# Fitting a nanobody to a helical patch ringed with charge

A small hydrophobic patch bordered by positive charge poses a double problem. A binder has to cover the exposed leucine, isoleucine and valine side chains while also accommodating the long, flexible lysines and arginine beside them. Here that mostly helical site belongs to an HTH cro/C1-type domain-containing protein from Gemella, and the binder is a nanobody.

Target sequence: MAPRNKHAKLQKRITDVCKANINFAILMGMSNVTLVKKLKDDGIWTTEEINKACKILQIPISEIPSYFF

Starting nanobody: QVQLQESGGGLVQAGGSLRLSCAASGRTSRVLVMGWFRQAPGKEREFVAAILVFTDRTKYVDSVKGRFTISRDNSKNTVYLEMNSLKPEDTAVYYCGATRSLELDKTDTSDYAYWGQGTQVTVSS

The two are predicted to dock like this:
């Protein structure tokens, strides 16, 4: 099966703001491998991770469901 | 643990341009925001511009918007301040600052942990 990325909107935002996953991973304080796993359809994000990501990517609280869920 | 070295200052006529550089060395992986401050004689050091590393996110003080541009060369750990349309009131010592905070909106000197020695910019009328 071709993989589906439920985080497609989030991936686009990462690319727009940080230009590459590795740059966003550095800002998040996580490895690129970890980030890639979190961006898959079954990726899990903690509340703390979501909050930090939203600060970096300038995502309003009201839009969290559309980016992470 | 982080050393910052400014360069590029000098004397320029009003309306002119200068490009400042700030090279970071040492344990730079913890630096998330780099910025520029300036200090005119007898005044406190004031915020000019800042950039969140690895992004296009910037912040400027209102008096320099449209005239100054901050940028970063990620491969060289170097931040630049391109200053155009310079005015005599831009005359100051310009300092490079760095912080481990993600918060680009923090503009006080106390929010920055690392500082360079400064570079003089003098704008003649």
């Amino acid at each position: 099966m071709a993989p589906r990325n439920k985080h497609a909107k989030l991936q686009k935002r990462i690319t727009d703001v940080c230009k590459a996953n590795i740059n966003f991973a550095i800002l998040m304080g996580m490895s690129n491998v970890t980030l890639v796993k979190k961006l898959k359809d079954d990726g899990i994000w903690t509340t703390e991770e979501i909050n930090k990501a939203c600060k970096i990517l300038q995502i309003p609280i009201s839009e969290i469901p559309s980016y992470f869920f | 643990q982080v050393q910052l070295q400014e360069s590029g200052g000098g004397l320029v006529q009003a309306g002119g341009s200068l490009r400042l550089s700030c090279a970071a060395s040492g344990r730079t992986s913890r630096v998330l925001v780099m910025g520029w401050f300036r200090q005119a004689p007898g005044k406190e050091r004031e915020f000019v511009a800042a950039i969140l590393v690895f992004t296009d996110r910037t912040k400027y003080v209102d008096s320099v918007k449209g005239r100054f541009t901050i940028s970063r060369d990620n491969s060289k750990n170097t931040v630049y301040l391109e200053m155009n349309s310079l005015k005599p009131e831009d005359t100051a010592v310009y300092y490079c600052g760095a912080t481990r905070s993600l918060e680009l909106d923090k503009t006080d000197t106390s929010d920055y942990a690392y500082w360079g020695q400064g570079t003089q910019v003098t704008v003649s009328s």

All structures and binding outcomes here are computed, not measured. Numbering runs sequentially along each chain and follows no antibody scheme.

At the start, the binder's CDR2 loop sets Leu52, Phe54 and Thr55 against the patch and pairs Asp56 with target Lys19, while CDR3 contributes Leu102 and Glu103. Each mutant is compared with the parent sequence, the best design so far, and its substitutions carry forward only if it does better. Substitutions are always in the binder.

## CDR2 and CDR3 against the helices

Would Phe54→Ala with Leu102→Gln be worth keeping? No, predicted binding declines. In the parent sequence, Phe54 rests on target Asn23, Ile26 and Leu27, and Leu102 on target Leu27, Lys52 and Ile56. The mutant cannot be placed reliably, plausibly because both substitutions remove hydrophobic surface.

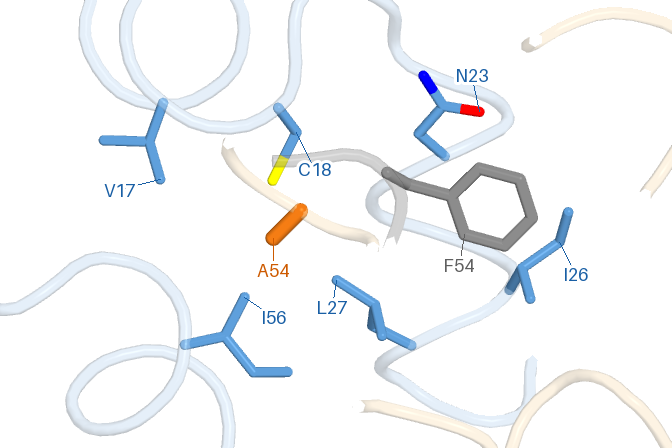
Phe54→Ala near target Asn23, Ile26 and Leu27, with the old side chain gray, the new one orange and target residues blue. Dashes in these pictures mark polar contacts in a single prediction; some don't hold up in repeat predictions, and the text doesn't count them.

Does Phe54→Ile alone tend to improve or spoil binding? It is predicted to spoil it. The ring's contacts with target Asn23, Ile26 and Leu27 give way to an uncertain docking arrangement. Isoleucine is hydrophobic too, which suggests that shape matters here.

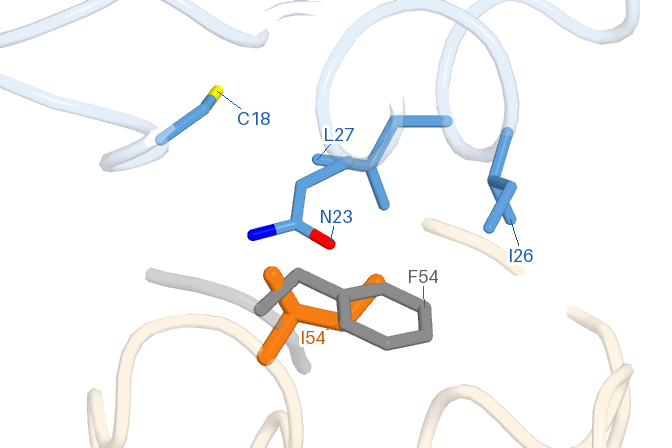
Phe54→Ile beside target Cys18, Asn23, Ile26 and Leu27.

Do Phe54→Pro and Arg57→Phe strengthen or weaken the complex? They weaken it in the prediction, and no dependable pose emerges. Proline removes the aromatic ring and constrains the loop, while phenylalanine cannot reproduce arginine's hydrogen bonds to the backbone of target Lys55 and Ile56. Either could be responsible.

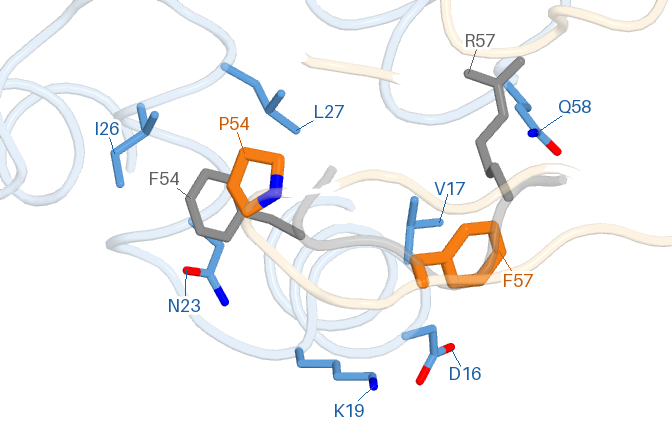
Phe54→Pro and Arg57→Phe with target Val17, Ile26, Leu27 and Gln58.

Would Arg57→Tyr with Glu103→Asp be worth adopting? Yes, predicted binding improves, and both join the parent sequence. Tyrosine trades arginine's backbone hydrogen bonds for one to target Arg13, keeps touching target Gln58 and adds packing against Val17. The shorter Asp103 loses the salt bridge to target Lys55. A ring tipped with a hydroxyl seems suited to this partly polar edge, though its contribution is not isolated.

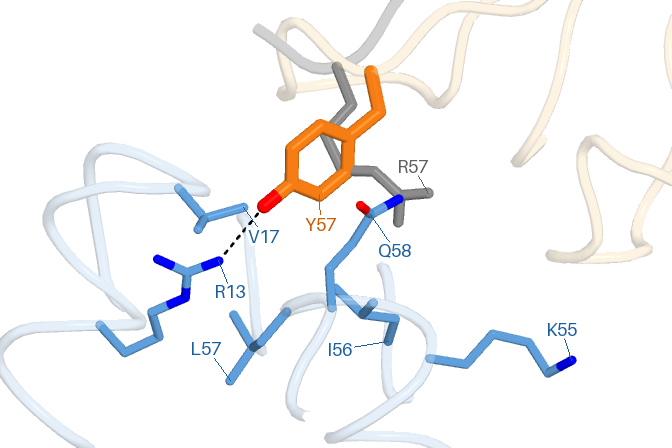
Arg57→Tyr among target Arg13, Val17 and Gln58.

Are Phe54→Val and Asp103→Tyr likely to help or harm binding? They are predicted to harm it greatly, leaving the binder's position unresolved. Valine probably covers less of target Ile26 and Leu27 than the ring does. Asp103 has no lasting contact at this stage, but a bulky replacement could still interfere.

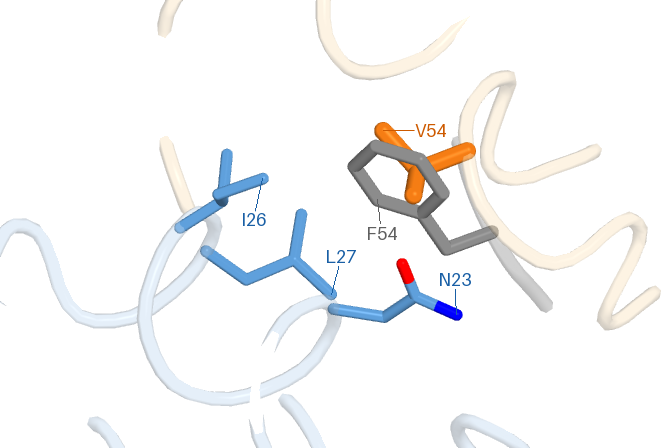
Phe54→Val facing target Asn23, Ile26 and Leu27.

## The surface around target Leu27 and Val17

Do Val53→Met and Phe54→Ile tighten or loosen the complex? The modelled complex is much weaker, with no clear geometry. Val53 only grazes target Leu27, and a longer methionine does not rescue an isoleucine substitution that is already unfavorable alone.

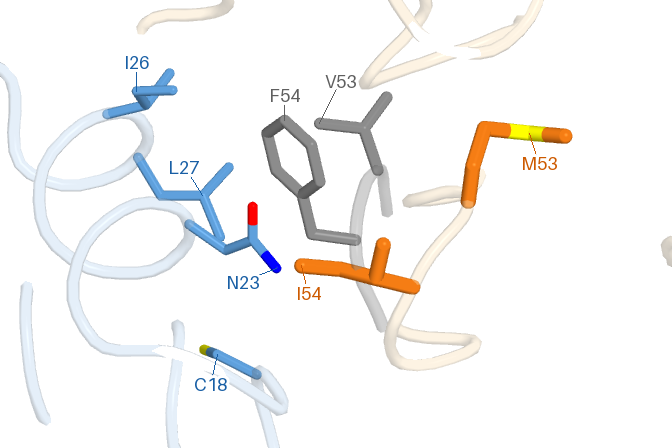
Val53→Met and Phe54→Ile near target Asn23, Ile26 and Leu27.

Should Val53→Tyr and Thr55→Asn be kept? No, predicted binding falls sharply. Tyrosine adds bulk where valine just brushes target Leu27, and asparagine lacks the methyl group that threonine can offer target Val17. Either might explain why docking becomes uncertain even with binder Phe54 intact.

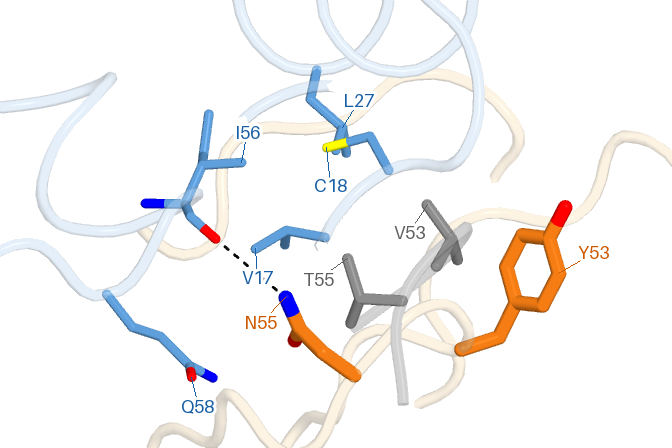
Val53→Tyr and Thr55→Asn with target Val17, Cys18 and Leu27.

Does Phe54→Trp improve or spoil binding? It spoils predicted binding badly, and no trustworthy pose remains. Aromatic character alone appears insufficient: the larger double ring may not fit where phenylalanine meets target Asn23, Ile26 and Leu27.

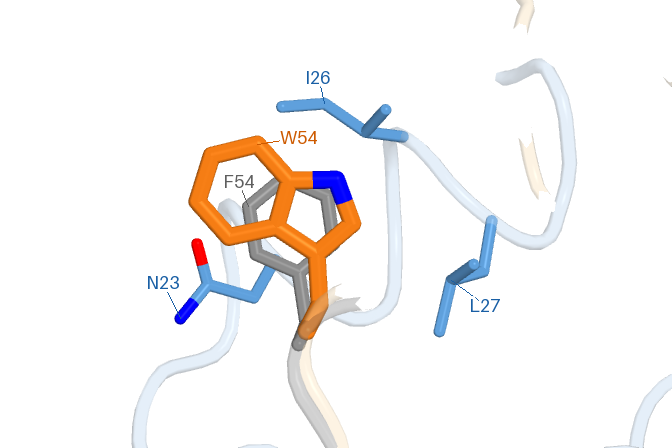
Phe54→Trp overlaid on the parent's pose, beside target Asn23, Ile26 and Leu27.

Do Leu32→Asp and Phe54→Arg strengthen or weaken the complex? They are expected to weaken it greatly. Binder Leu32, in CDR1, shares target Leu27 with Phe54. The mutant finds no convincing placement, consistent with the cost of stripping water from charged groups to press them against hydrocarbon.

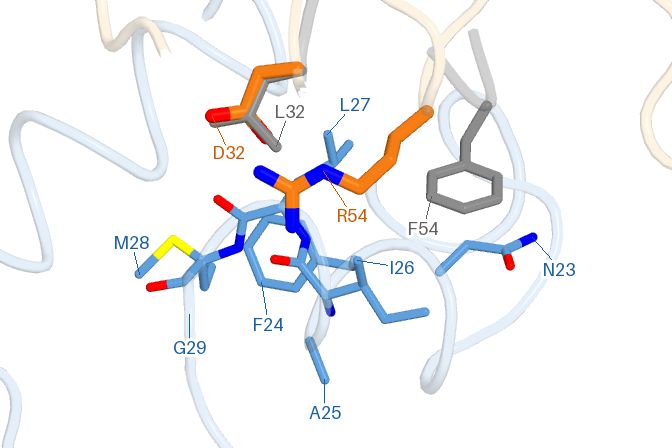
Leu32→Asp and Phe54→Arg superimposed on the parent's pose, near target Asn23, Ile26 and Leu27.

Would Leu52→Tyr with Thr55→Phe earn a place? No, computed binding drops steeply. Leu52 lightly touches target Leu27 and Ile56, while Thr55 sits against target Val17. The new rings may overcrowd this space, although the mutant's pose is too uncertain to show a clash.

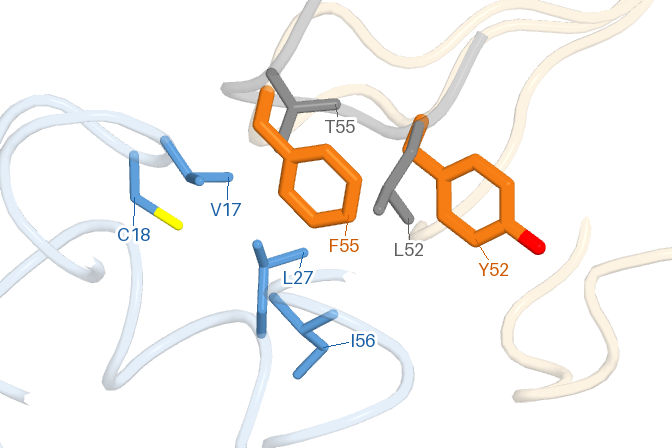
Leu52→Tyr and Thr55→Phe laid onto the parent's pose, with target Val17, Leu27 and Ile56.

## Where CDR3 and CDR1 meet the patch

Does Leu102→Val tend to help or hurt binding? It helps predicted binding greatly and enters the parent sequence. Valine keeps leucine's contacts with target Lys52 and Ile56 and also reaches Leu27. Binder Leu52 now settles against target Leu27 and Ile56, and binder Asp103 against target Lys55. The shorter side chain seems to let its neighbors sit closer.

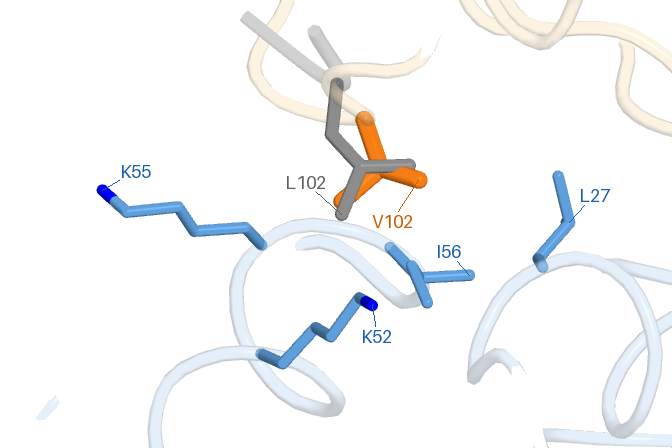
Leu102→Val among target Leu27, Lys52, Lys55 and Ile56.

Do Leu32→Phe and Phe54→Thr make the complex stronger or weaker? Much weaker, by prediction, and without a reliable pose. Both original residues touch target Leu27. Small, polar threonine is the likelier culprit given the other results at binder position 54, but this pair cannot settle the matter.

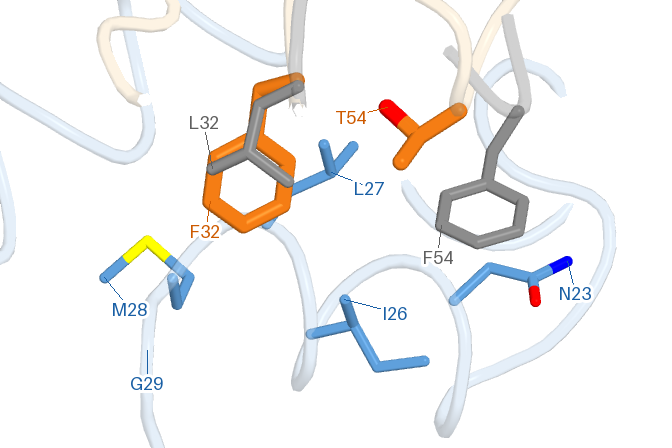
Leu32→Phe and Phe54→Thr overlaid on the parent's pose, near target Asn23, Ile26 and Leu27.

Is Leu32→Phe worth keeping when paired with Val33→Ile? Yes, predicted binding improves, and both carry forward. Phe32 extends leucine's coverage of target Leu27 to Ile26, while binder residue 33 makes no consistent contact before or after. Binder Asp56 regains its salt bridge to target Lys19, though binder Leu52 slips off target Leu27. Broader packing may explain the gain, but Ile33 could contribute indirectly.

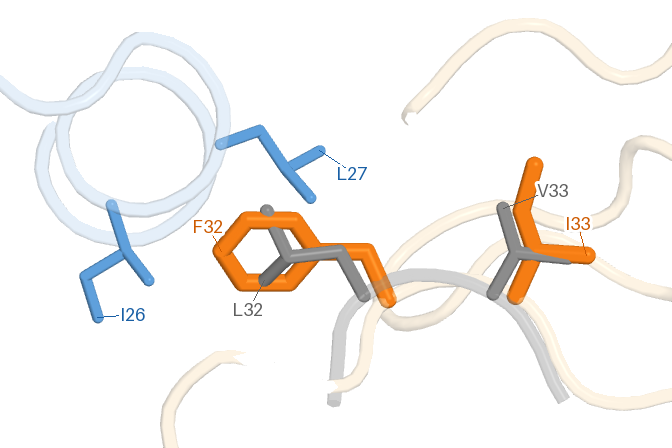
Leu32→Phe and Val33→Ile with target Ile26 and Leu27.

## The polar rim and the hydrophobic center

Do Phe54→Asn and Tyr57→Asn improve or spoil binding? They are predicted to spoil it. Asn54 retains target Asn23 but loses Ile26 and Leu27. Asn57 still touches target Gln58 and hydrogen-bonds to the Ile56 backbone, yet gives up tyrosine's contacts with Arg13, Val17 and Leu57. Binder Leu52 returns to target Leu27, apparently without making up for the lost rings.

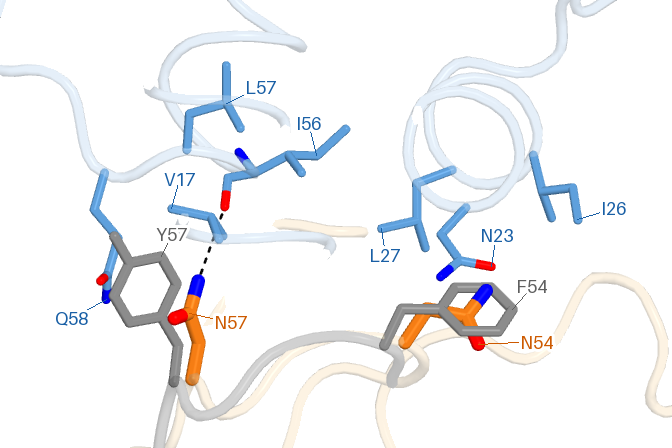
Phe54→Asn and Tyr57→Asn with target Val17, Asn23, Leu27 and Ile56.

Do Tyr57→Arg and Val102→Ala strengthen or weaken the complex? The modelled complex weakens greatly. Arginine hydrogen-bonds to target Gln58 and the backbone of Lys55 and Ile56, but loses tyrosine's links to Arg13 and Leu57. Alanine keeps only target Ile56, dropping Leu27 and Lys52. Although binder Thr55 gains target Cys18, position 102 may now be too small.

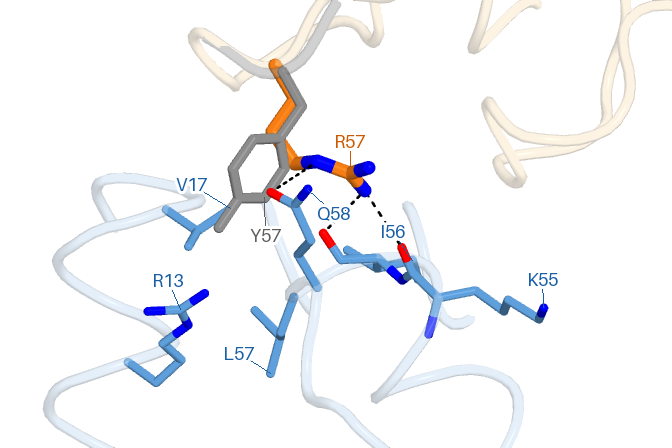
Tyr57→Arg near target Arg13, Val17, Lys55, Ile56 and Gln58.

Would Phe32→Leu with Asp103→Leu be worth adopting? No, predicted binding declines severely, and the pose becomes uncertain. The first substitution removes the ring spanning target Ile26 and Leu27. The second removes a carboxylate that by now forms a salt bridge with target Lys55. Both losses may count.

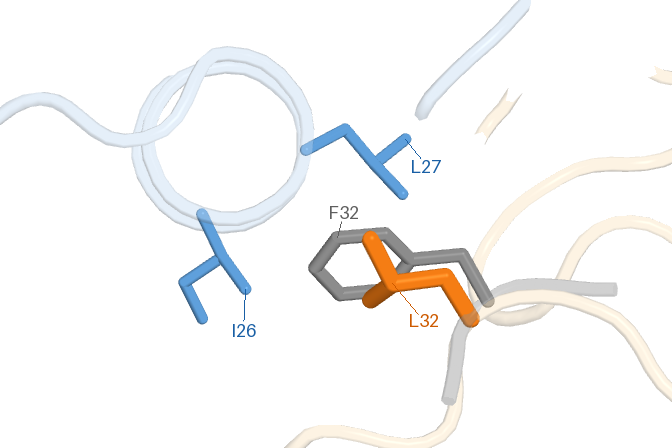
Phe32→Leu beside target Ile26 and Leu27.

Does Asp103→Gly help or harm binding? It does great harm in the prediction, leaving no well-defined complex. Glycine offers neither the packing nor the charge that aspartate presents to target Lys55, and it may also loosen CDR3. This lone substitution suggests that the aspartate matters in its own right.

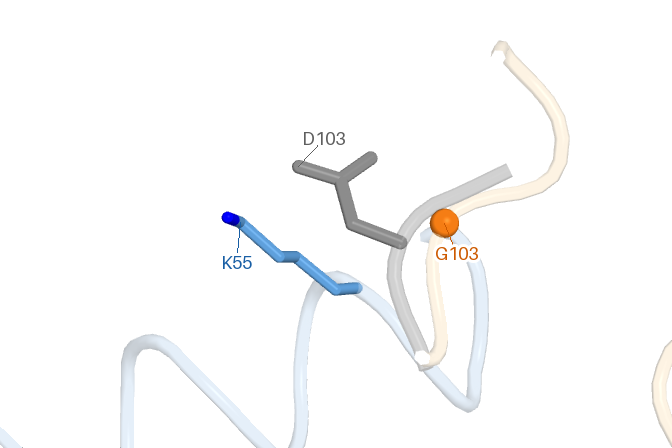
Asp103→Gly opposite target Lys55.

Does Phe54→Leu strengthen or weaken the complex? It weakens the computed complex. Leucine still meets target Asn23, Ile26 and Leu27, but binder Val102 loses touch with target Leu27. The flat phenyl ring may therefore help seat other parts of the interface.

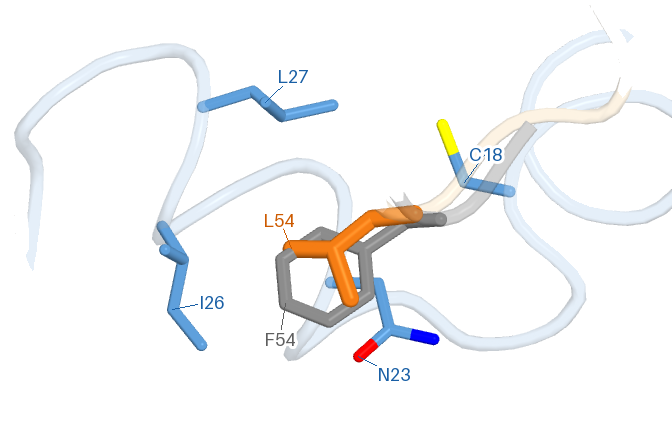
Phe54→Leu with target Cys18, Asn23, Ile26 and Leu27.

Should Leu52→Trp and Tyr57→Trp be adopted? No, predicted binding is far poorer, and the mutant cannot be docked with confidence. Tryptophan may be too bulky where Leu52 meets target Ile56, and at position 57 it lacks the hydroxyl that tyrosine can offer target Arg13.

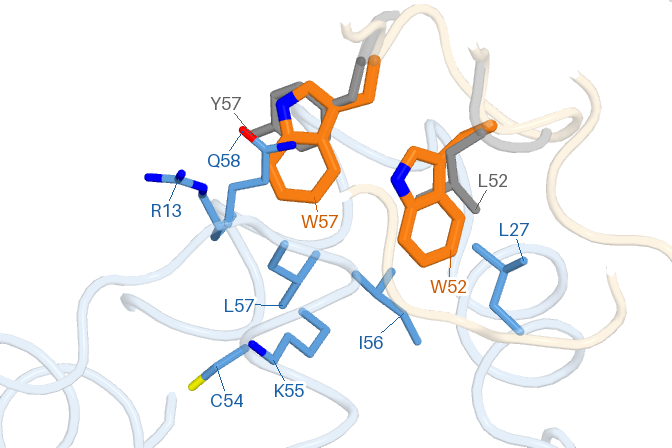
Leu52→Trp and Tyr57→Trp superimposed on the parent's pose, near target Arg13, Leu27, Ile56 and Gln58.

## The interface as a whole

The best design carries Leu32→Phe, Val33→Ile, Arg57→Tyr, Leu102→Val and Glu103→Asp. It is predicted to bind far better than the starting nanobody, with a confidently modelled interface.

Final nanobody: QVQLQESGGGLVQAGGSLRLSCAASGRTSRVFIMGWFRQAPGKEREFVAAILVFTDYTKYVDSVKGRFTISRDNSKNTVYLEMNSLKPEDTAVYYCGATRSVDLDKTDTSDYAYWGQGTQVTVSS

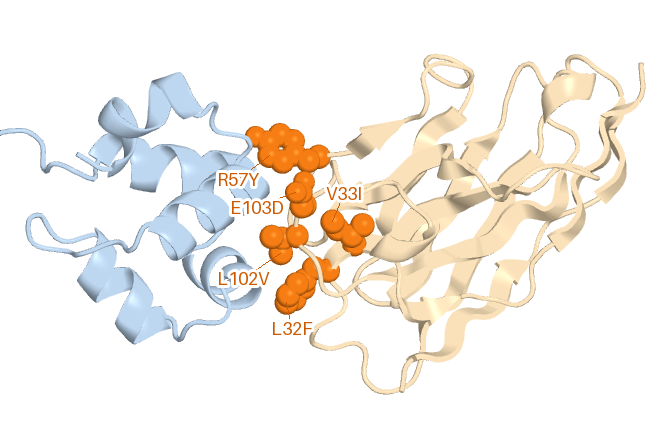
The final complex, with the target pale blue, the binder pale orange and side chains that differ from the start as orange spheres.

At the center, the predictions favor closely sized hydrophobic side chains. Binder Phe54 and Phe32 cover target Ile26 and Leu27, and every mutant that replaces Phe54 fares worse. Compact Val102 fits against target Leu27, Lys52 and Ile56, while binder Leu52 and Thr55 cover target Ile56 and Val17, respectively.

At the rim, they favor polar partners for the positive charges: binder Tyr57 for target Arg13, and the binder's acidic Asp56 and Asp103 for target Lys19 and Lys55.

They argue against changing Phe54 or stripping away the side chain of Asp103. More tentatively, since these changes come in pairs, they disfavor charges on the hydrophobic patch, large rings at binder positions 52, 53 and 55, and alanine at 102.